# Designing a nanobody against a putative tail fiber assembly protein

The target is a putative tail fiber assembly protein from Enterobacterales, or possibly one domain of it.

Target sequence: MVRSQKCELMKTPFTSAQWQQQAGYEKQHLMGVAKEHIASLQYAVDLKMATDEEQAALAEWKKYCVLLNRVDCSAAPDIQWPELPS

Starting nanobody, numbered sequentially along the chain: QVQLVESGGALVQPGGSLRLSCAASGFTSKILSVRWYRQAPGKEREWVAGMGYFLGLISYEDSVKGRFTISRDDARNTVYLQMNSLKPEDTAVYYCNVLSDGNYWGQGTQVTVSS

Predicted structure:
Amino acid sequence: MVRSQKCELMKTPFTSAQWQQQAGYEKQHLMGVAKEHIASLQYAVDLKMATDEEQAALAEWKKYCVLLNRVDCSAAPDIQWPELPS
Amino acid sequence: QVQLVESGGALVQPGGSLRLSCAASGFTSKILSVRWYRQAPGKEREWVAGMGYFLGLISYEDSVKGRFTISRDDARNTVYLQMNSLKPEDTAVYYCNVLSDGNYWGQGTQVTVSS
Repeated sequence: MVRSQKCELMKTPFTSAQWQQQAGYEKQHLMGVAKEHIASLQYAVDLKMATDEEQAALAEWKKYCVLLNRVDCSAAPDIQWPELPS
Repeated sequence: QVQLVESGGALVQPGGSLRLSCAASGFTSKILSVRWYRQAPGKEREWVAGMGYFLGLISYEDSVKGRFTISRDDARNTVYLQMNSLKPEDTAVYYCNVLSDGNYWGQGTQVTVSS
């Protein structure tokens, strides 16, 4: 007896909610990475000891955080993630 | 240094198959997701397939469902796109996108489907 194995072999489509949850995890992880870079530079700037290069790097990482925070997870899985600062 | 190297693009006849590879090296953080994009001449880059590692998700753009399969080999740190039943409309440069401690792109590999 041939059963409807075609129905059993088809994957259940993942919901947009699941993809949005995945994107939320990704965003949180990238924010954490950025915060670590910012913390290492912020003391030099706060103490007025930062080089021009360190001050520029801090600004770029803060800009990266602003761009990350604006990422719309409802566009998942097709999300335009910002590129890392140089 | 982080590198993504796509390979496997070729000229094939309609109905043919290709397997694209995206070899990742130099990553010190875990990979969070991988996406395949393509860009045909004169068109915007479009998403084709994605694999989300946190929840184990896999999805495909509607026009490639049932024909394309995304997979990975963690031992080789490589992601694949198996493309079957290729059509002229699949002609494009295919790009691998990897999200890890940041967002990384390969340089692309050309796929041409022509009789």

All structures and binding effects here are computed, not measured.

## Design 1: S33N/L57D

True or false: S33N/L57D makes the starting nanobody a weaker binder.

Result: True, predicted binding is far weaker. In the starting design, Ser33 in CDR1 hydrogen-bonds to target Glu26, while Leu57 in CDR2 nestles against target Phe14, Gln18, Trp19 and Gln22. The variant has no reliable pose. Burying a charged aspartate beside aromatic rings is probably costly, though Asn33 may contribute.

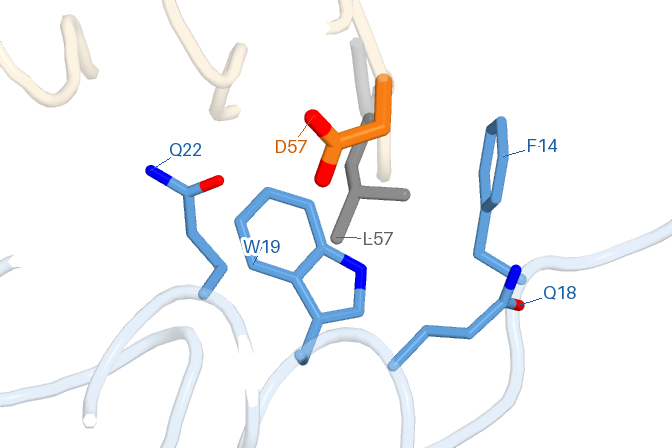
L57D overlaid on the earlier pose, with the old side chain gray, the new one orange, and target Phe14, Gln18, Trp19 and Gln22 blue. Each close-up shows one of several predicted models, with close polar atoms joined by dashes; the text follows the consensus of the predictions, so the two can differ.

## Design 2: L32N/I58S

What does L32N/I58S do to binding?

Result: It severely impairs predicted binding. Leu32 in CDR1 rests against target Glu26 and His29, and its backbone hydrogen-bonds to Gln22. Ile58 in CDR2 only grazes the target. The variant cannot be placed with confidence, plausibly because asparagine lacks leucine's nonpolar surface.

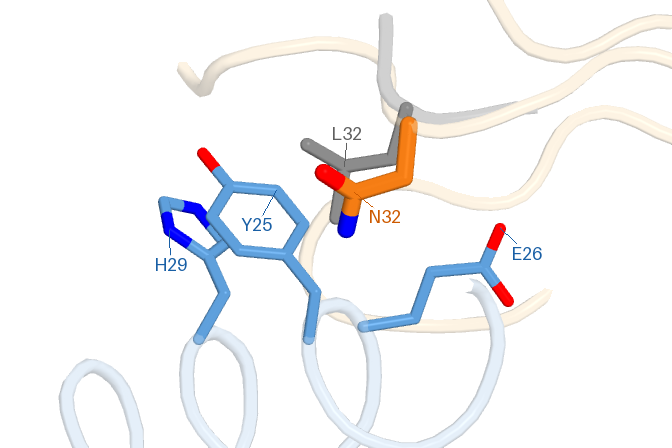
L32N overlaid on the earlier pose, beside target Tyr25, Glu26 and His29.

## Design 3: F54I/G102Y

Does binding drop with F54I/G102Y?

Result: Yes, it drops steeply in the prediction. Phe54 in CDR2 lies against target Gln22 and Tyr25, and Gly102 in CDR3 brushes target Leu30 and Leu84. No dependable pose emerges. Either removing a flat ring or crowding the glycine site could be responsible.

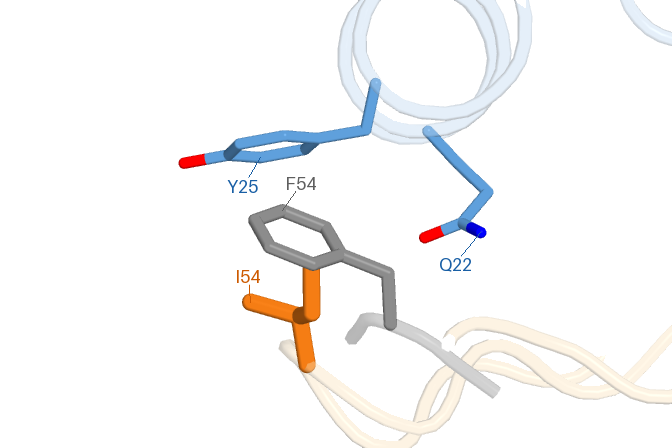
F54I beside target Gln22 and Tyr25.

## Design 4: F54Y/L99V

Is F54Y/L99V an improvement over the starting design?

Result: Yes, a predicted improvement, and it becomes the current lead. Tyr54 keeps phenylalanine's packing with target Gln22 and Tyr25 and its backbone hydrogen bond to Gln22. In CDR3, the smaller Val99 still meets target Glu26, Leu30 and Trp81. Framework Tyr37 gains contact with target Gln80. Both substitutions preserve the local chemistry, and neither can be credited alone.

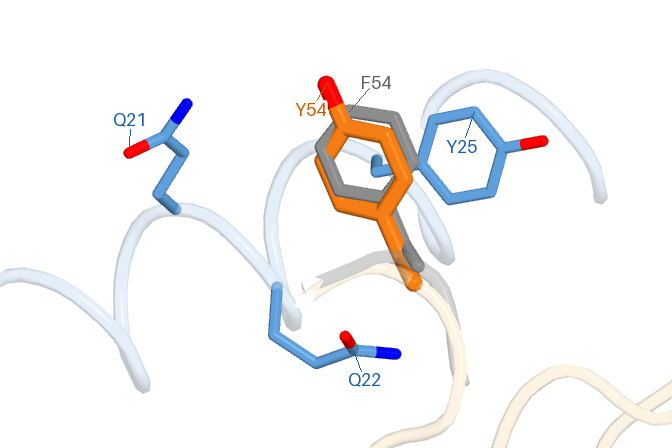
F54Y beside target Gln21, Gln22 and Tyr25.

## Design 5: Y54S/Y104W

Is Y54S/Y104W better, worse or equivalent?

Result: A much worse binder, by prediction. Serine removes the ring lying against target Gln22 and Tyr25, while tryptophan enlarges the CDR3 residue touching target Leu84. The pose becomes uncertain, perhaps through lost packing at one site or excess bulk at the other.

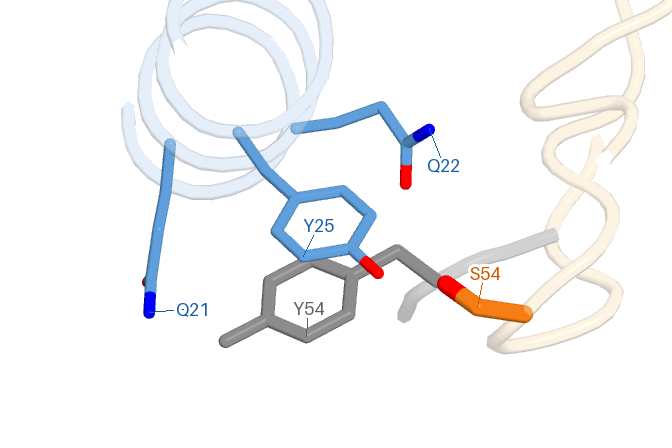
Y54S overlaid on the earlier pose, beside target Gln21, Gln22 and Tyr25.

## Design 6: I58Y/S59I

Is I58Y/S59I worse at binding than the current lead?

Result: Yes, it is predicted to be worse. Ser59 in CDR2 both touches and hydrogen-bonds to target Trp19. Ile59 keeps the packing and reaches target Pro77, but cannot make that side-chain bond. Tyr58 finds no lasting contact, and binder Tyr37 loses target Gln80. Extra hydrophobic surface seems a poor trade for the hydroxyl.

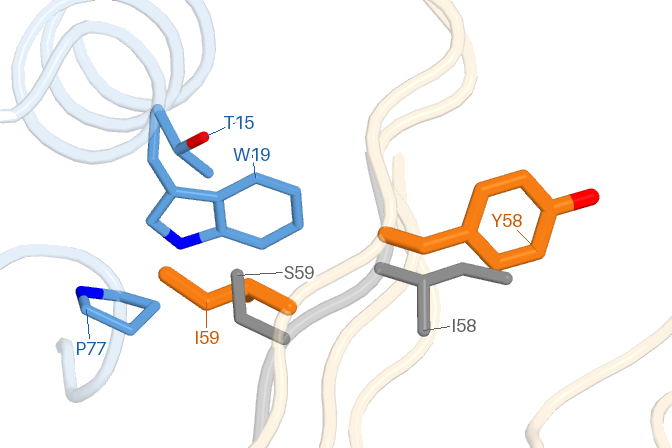
S59I and I58Y near target Thr15, Trp19 and Pro77.

## Design 7: Y54F/G102Y

True or false: Y54F/G102Y weakens binding.

Result: True, modelled binding is far weaker, and the pose is unreliable. Phe54 fitted against target Gln22 and Tyr25 in the starting design, so suspicion falls on Tyr102, also present in design 3. There may be little room near target Leu30 and Leu84, or the loop may need glycine's flexibility.

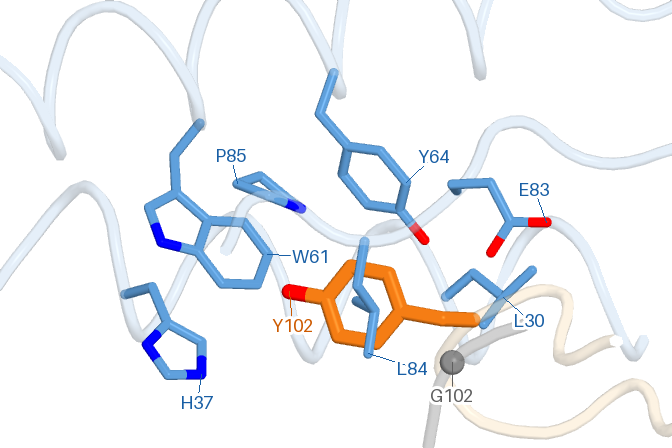
G102Y overlaid on the earlier pose, among target residues including Leu30, Tyr64 and Leu84.

## Design 8: Y54S/G102E

How does Y54S/G102E affect binding?

Result: It greatly impairs expected binding. The binder gives up its ring against target Tyr25 and gains a charge where glycine skimmed target Leu30 and Leu84. No convincing pose remains. Both changes could plausibly hurt, and their effects cannot be separated.

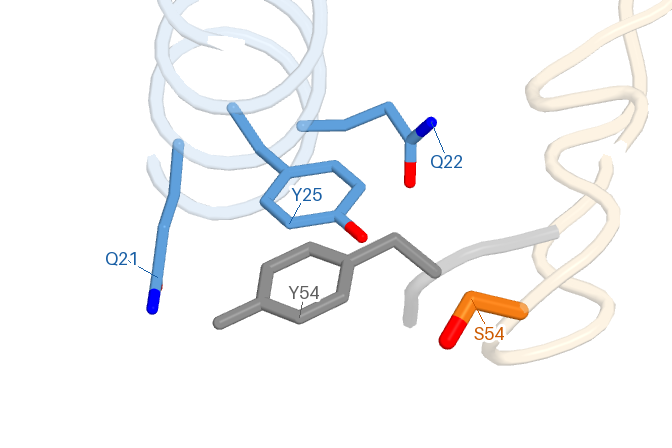
Y54S overlaid on the earlier pose, near target Gln21, Gln22 and Tyr25.

## Design 9: K30E/G56K

Does binding fall with K30E/G56K?

Result: No, predicted binding climbs, making this the current lead. Lys30 in CDR1 hydrogen-bonded to target Tyr25 in the starting design, but by design 4 it has no steady partner. Neither does Gly56 in CDR2, nor either replacement. The contacts do not explain the gain.

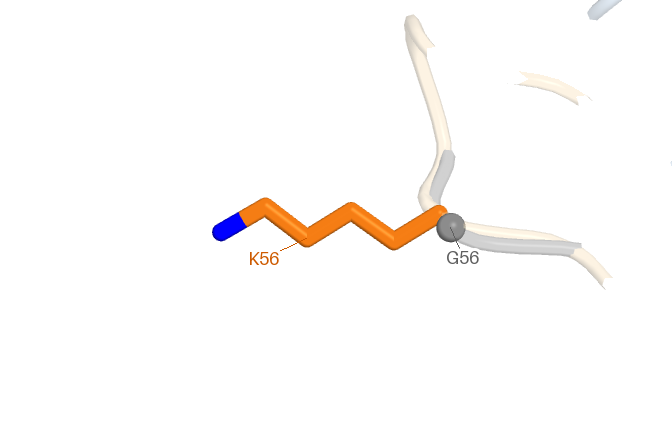
G56K, with no target residue close enough to be drawn.

## Design 10: G52E/S59A

Does G52E/S59A improve on the current lead?

Result: No, it is a large predicted step backward. Gly52 in CDR2 sits just within reach of target Trp19 and Gln22, where glutamate may not fit. Alanine removes the Ser59 hydroxyl that bonds to target Trp19. The model cannot settle on a pose.

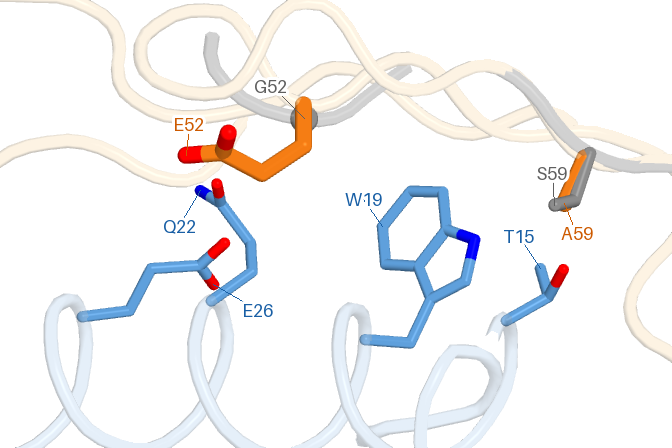
S59A and G52E overlaid on the earlier pose, near target Thr15, Trp19, Gln22 and Glu26.

## Design 11: R35K/N103S

Does R35K/N103S give a better, worse or equivalent binder?

Result: A better binder in the prediction, and now the current lead. Lys35 in CDR1 keeps arginine's hydrogen bond to the target Pro77 backbone but loses its salt bridge with Glu26. Ser103 in CDR3 still touches target Trp81, without asparagine's bond to that residue's backbone. Binder Tyr37 loses packing with target Asp78, while binder Asp101 gains contact with target Val33. Smaller side chains may let CDR3 settle differently, but the contacts explain little of the gain.

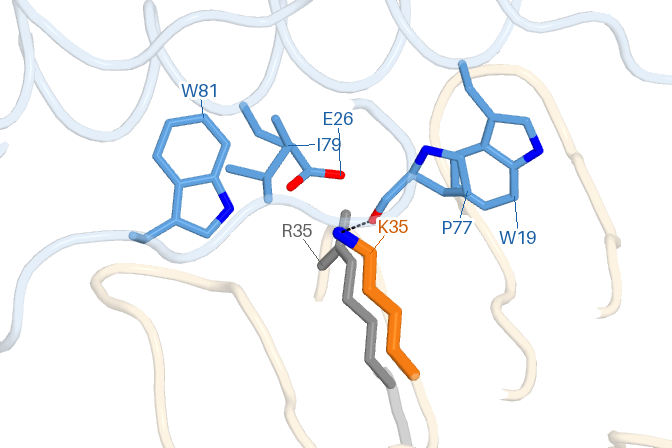
R35K among target Trp19, Glu26, Pro77, Ile79 and Trp81.

## Design 12: Y53N/S103G

Does Y53N/S103G bind less well than the current lead?

Result: Yes, it is predicted to be far worse. In CDR2, Asn53 forms a hydrogen bond to target Gln22, which Tyr53 only grazed. However, binder Leu55 loses its packing and backbone bond with that same glutamine. Gly103 lets go of target Trp81, and Asp101 leaves target Val33. The new bond apparently cannot offset losses in both loops.

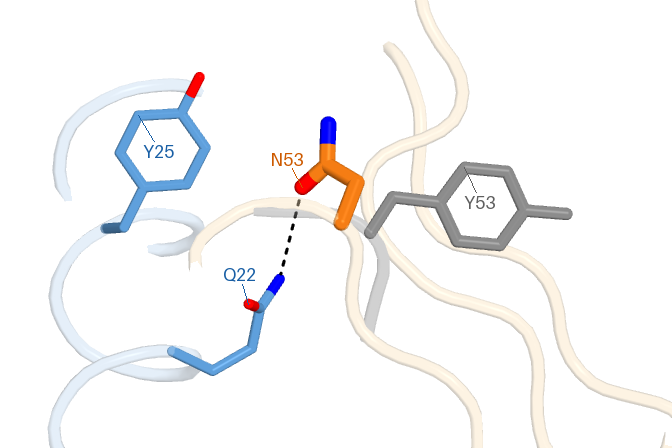
Y53N beside target Gln22 and Tyr25.

## Design 13: L57F/I58N

True or false: L57F/I58N makes a weaker binder.

Result: True, computed binding is much weaker. Phe57 retains target Trp19 and Gln22 but loses leucine's contacts with Phe14 and Gln18, and Asn58 loses isoleucine's light touch. The pose shifts, separating binder Tyr37 from its hydrogen bond with target Asp78, Tyr54 from packing with Gln22, and Asp101 from Val33. Alongside design 1, this suggests that position 57 needs leucine's shape as well as its hydrophobicity.

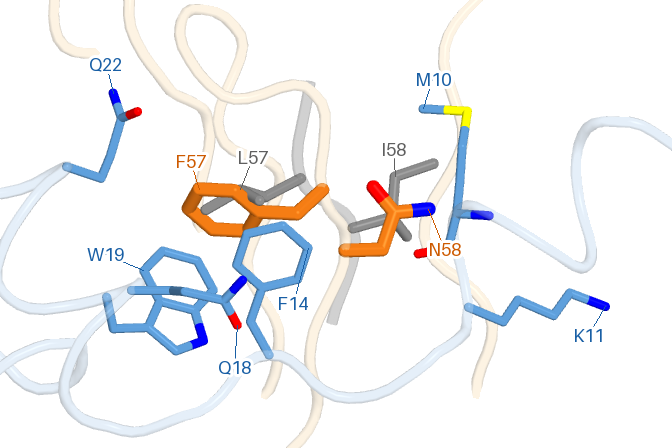
L57F and I58N near target Phe14, Gln18, Trp19 and Gln22.

## Design 14: Y54D/Y104L

What effect does Y54D/Y104L have on binding?

Result: It impairs predicted binding. Asp54 keeps tyrosine's contacts with target Gln22 and Tyr25, so a ring is not essential for making them. Leu104 loses target Leu84, Asp101 loses Val33, and Tyr37 loses a bond to the target Ile79 backbone. Lys35 gains a salt bridge with target Glu26, apparently too little to compensate.

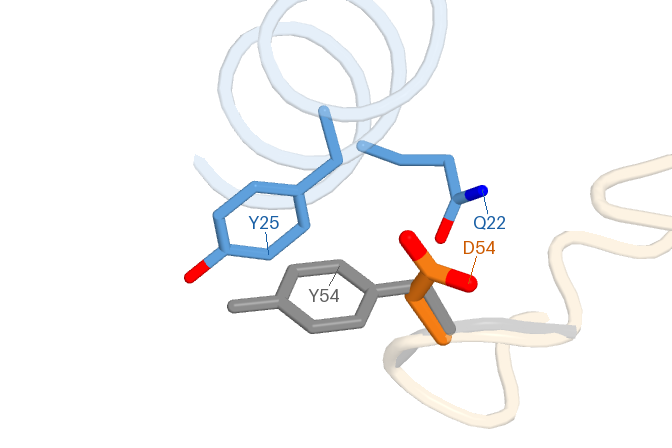
Y54D beside target Gln22 and Tyr25.

## Design 15: L55G/D101S

Does binding drop with L55G/D101S?

Result: Yes, the predicted drop is large. Leu55 in CDR2 lies along target Gln18, Gln21 and Gln22, with a backbone bond to Gln22. Glycine keeps none of this, and neighboring Tyr54 also loses its hold. Ser101 only skims target Val33 and its surroundings. Leu55 probably braces CDR2 against the helix.

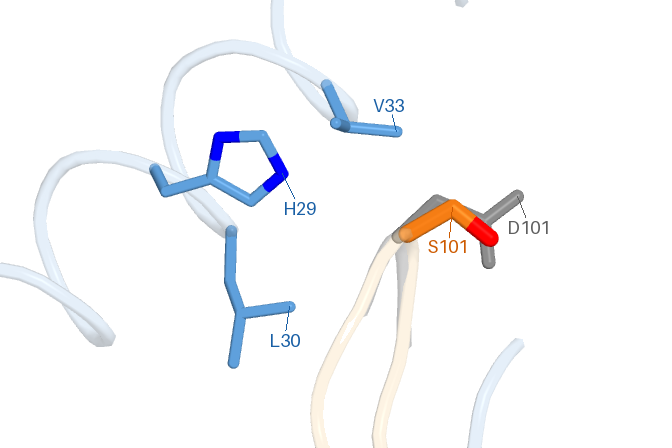
D101S near target His29, Leu30 and Val33.

## Design 16: L32I/S103P

Is L32I/S103P an improvement over the current lead?

Result: No, it is a major step backward in the prediction. Ile32 preserves leucine's contacts with target Gln22, Tyr25, Glu26 and His29. Pro103 adds target Leu30 and Leu84 to the Trp81 contact. In the framework, Arg45 gains a backbone hydrogen bond with target Gln80, but Tyr37 loses its bond to Asp78. Proline may strain CDR3, though the contacts hardly explain so large a loss.

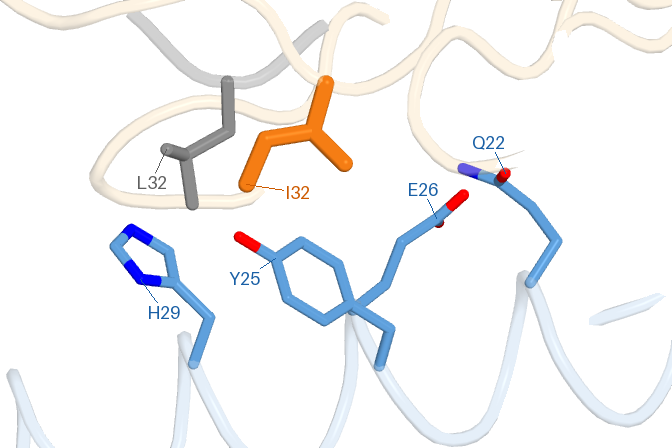
L32I beside target Gln22, Tyr25, Glu26 and His29.

## Design 17: Y54E/S103L

Is the Y54E/S103L variant a better, worse or equivalent binder?

Result: A far worse binder as modelled, with no trustworthy pose. Glutamate replaces the ring against target Gln22 and Tyr25, and leucine adds bulk beside target Trp81. Since Asp54 could stay in place, negative charge alone seems an insufficient explanation, and crowding at position 103 may contribute.

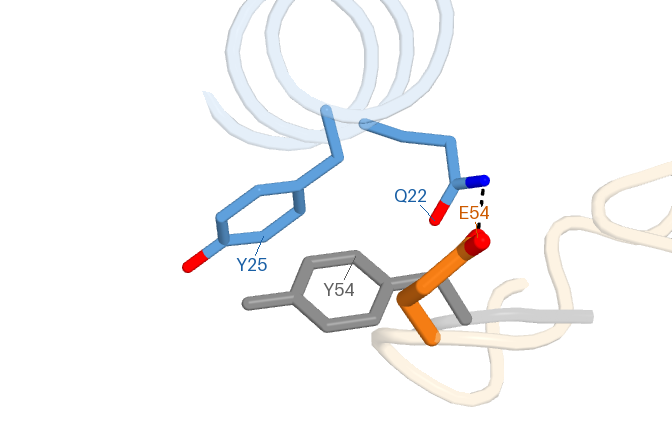
Y54E beside target Gln22 and Tyr25.

## Design 18: Y53N/Y54F

Is Y53N/Y54F worse than the current lead?

Result: Yes, expected binding is worse. Asn53, like tyrosine, only brushes target Gln22. Phe54 keeps the backbone bond to Gln22 and the contact with Tyr25, but leans on Gln21 instead of Gln22. Binder Leu55 loses its grip on Gln22, as in design 12, hinting that Tyr53 helps shape the loop.

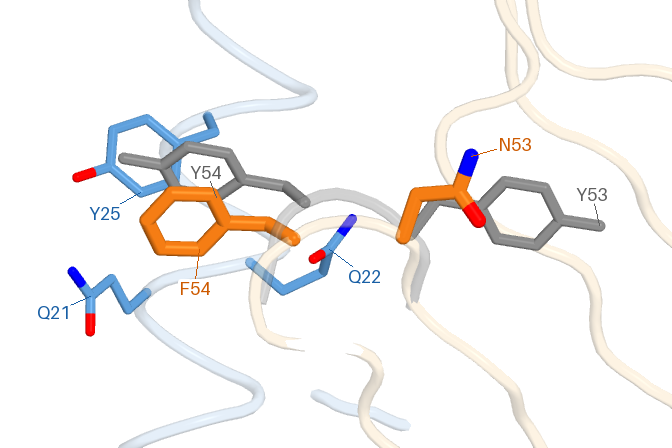
Y54F and Y53N near target Gln21, Gln22 and Tyr25.

## What this target wants

The best design is design 11, which carries K30E/R35K/F54Y/G56K/L99V/N103S. It has a confidently modelled interface and is predicted to bind far better than the starting nanobody.

Final sequence: QVQLVESGGALVQPGGSLRLSCAASGFTSEILSVKWYRQAPGKEREWVAGMGYYLKLISYEDSVKGRFTISRDDARNTVYLQMNSLKPEDTAVYYCNVVSDGSYWGQGTQVTVSS

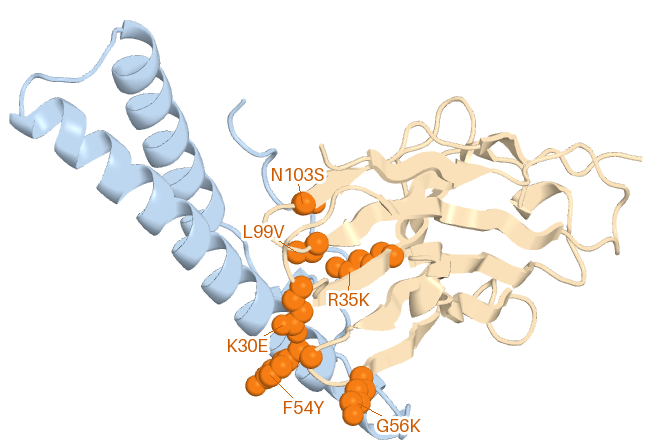
The final complex, with the target pale blue, the binder pale orange, and side chains that differ from the start as orange spheres.

The predictions favor a binder that grips the helix around target Gln22, which hydrogen-bonds to the backbones of binder Leu32, Tyr54 and Leu55. They favor leucines at positions 32, 55 and 57 and a tyrosine at 54 for packing, with Tyr53 in support. Small hydroxyl side chains suit positions 33 and 59, which bond to target Glu26 and Trp19.

Against the target loop at Pro77 to Ile79, the preferred design uses Lys35 and Tyr37 for hydrogen bonds and Trp47 for packing. In CDR3, compact Val99 and Ser103 meet target Leu30 and Trp81, while Asp101 and Tyr104 reach Val33 and Leu84. Charged residues are tolerated at binder positions 30 and 56, which make no steady contact.

The predictions disfavor replacing the glycines at 52 and 102, making the interface leucines polar, stripping away the Leu55 side chain, enlarging Leu57, or putting glycine, proline or leucine at 103. Every substitution was tested in a pair, so these preferences are inferences. Across them, an added hydrogen bond or salt bridge does not pay when established packing is lost.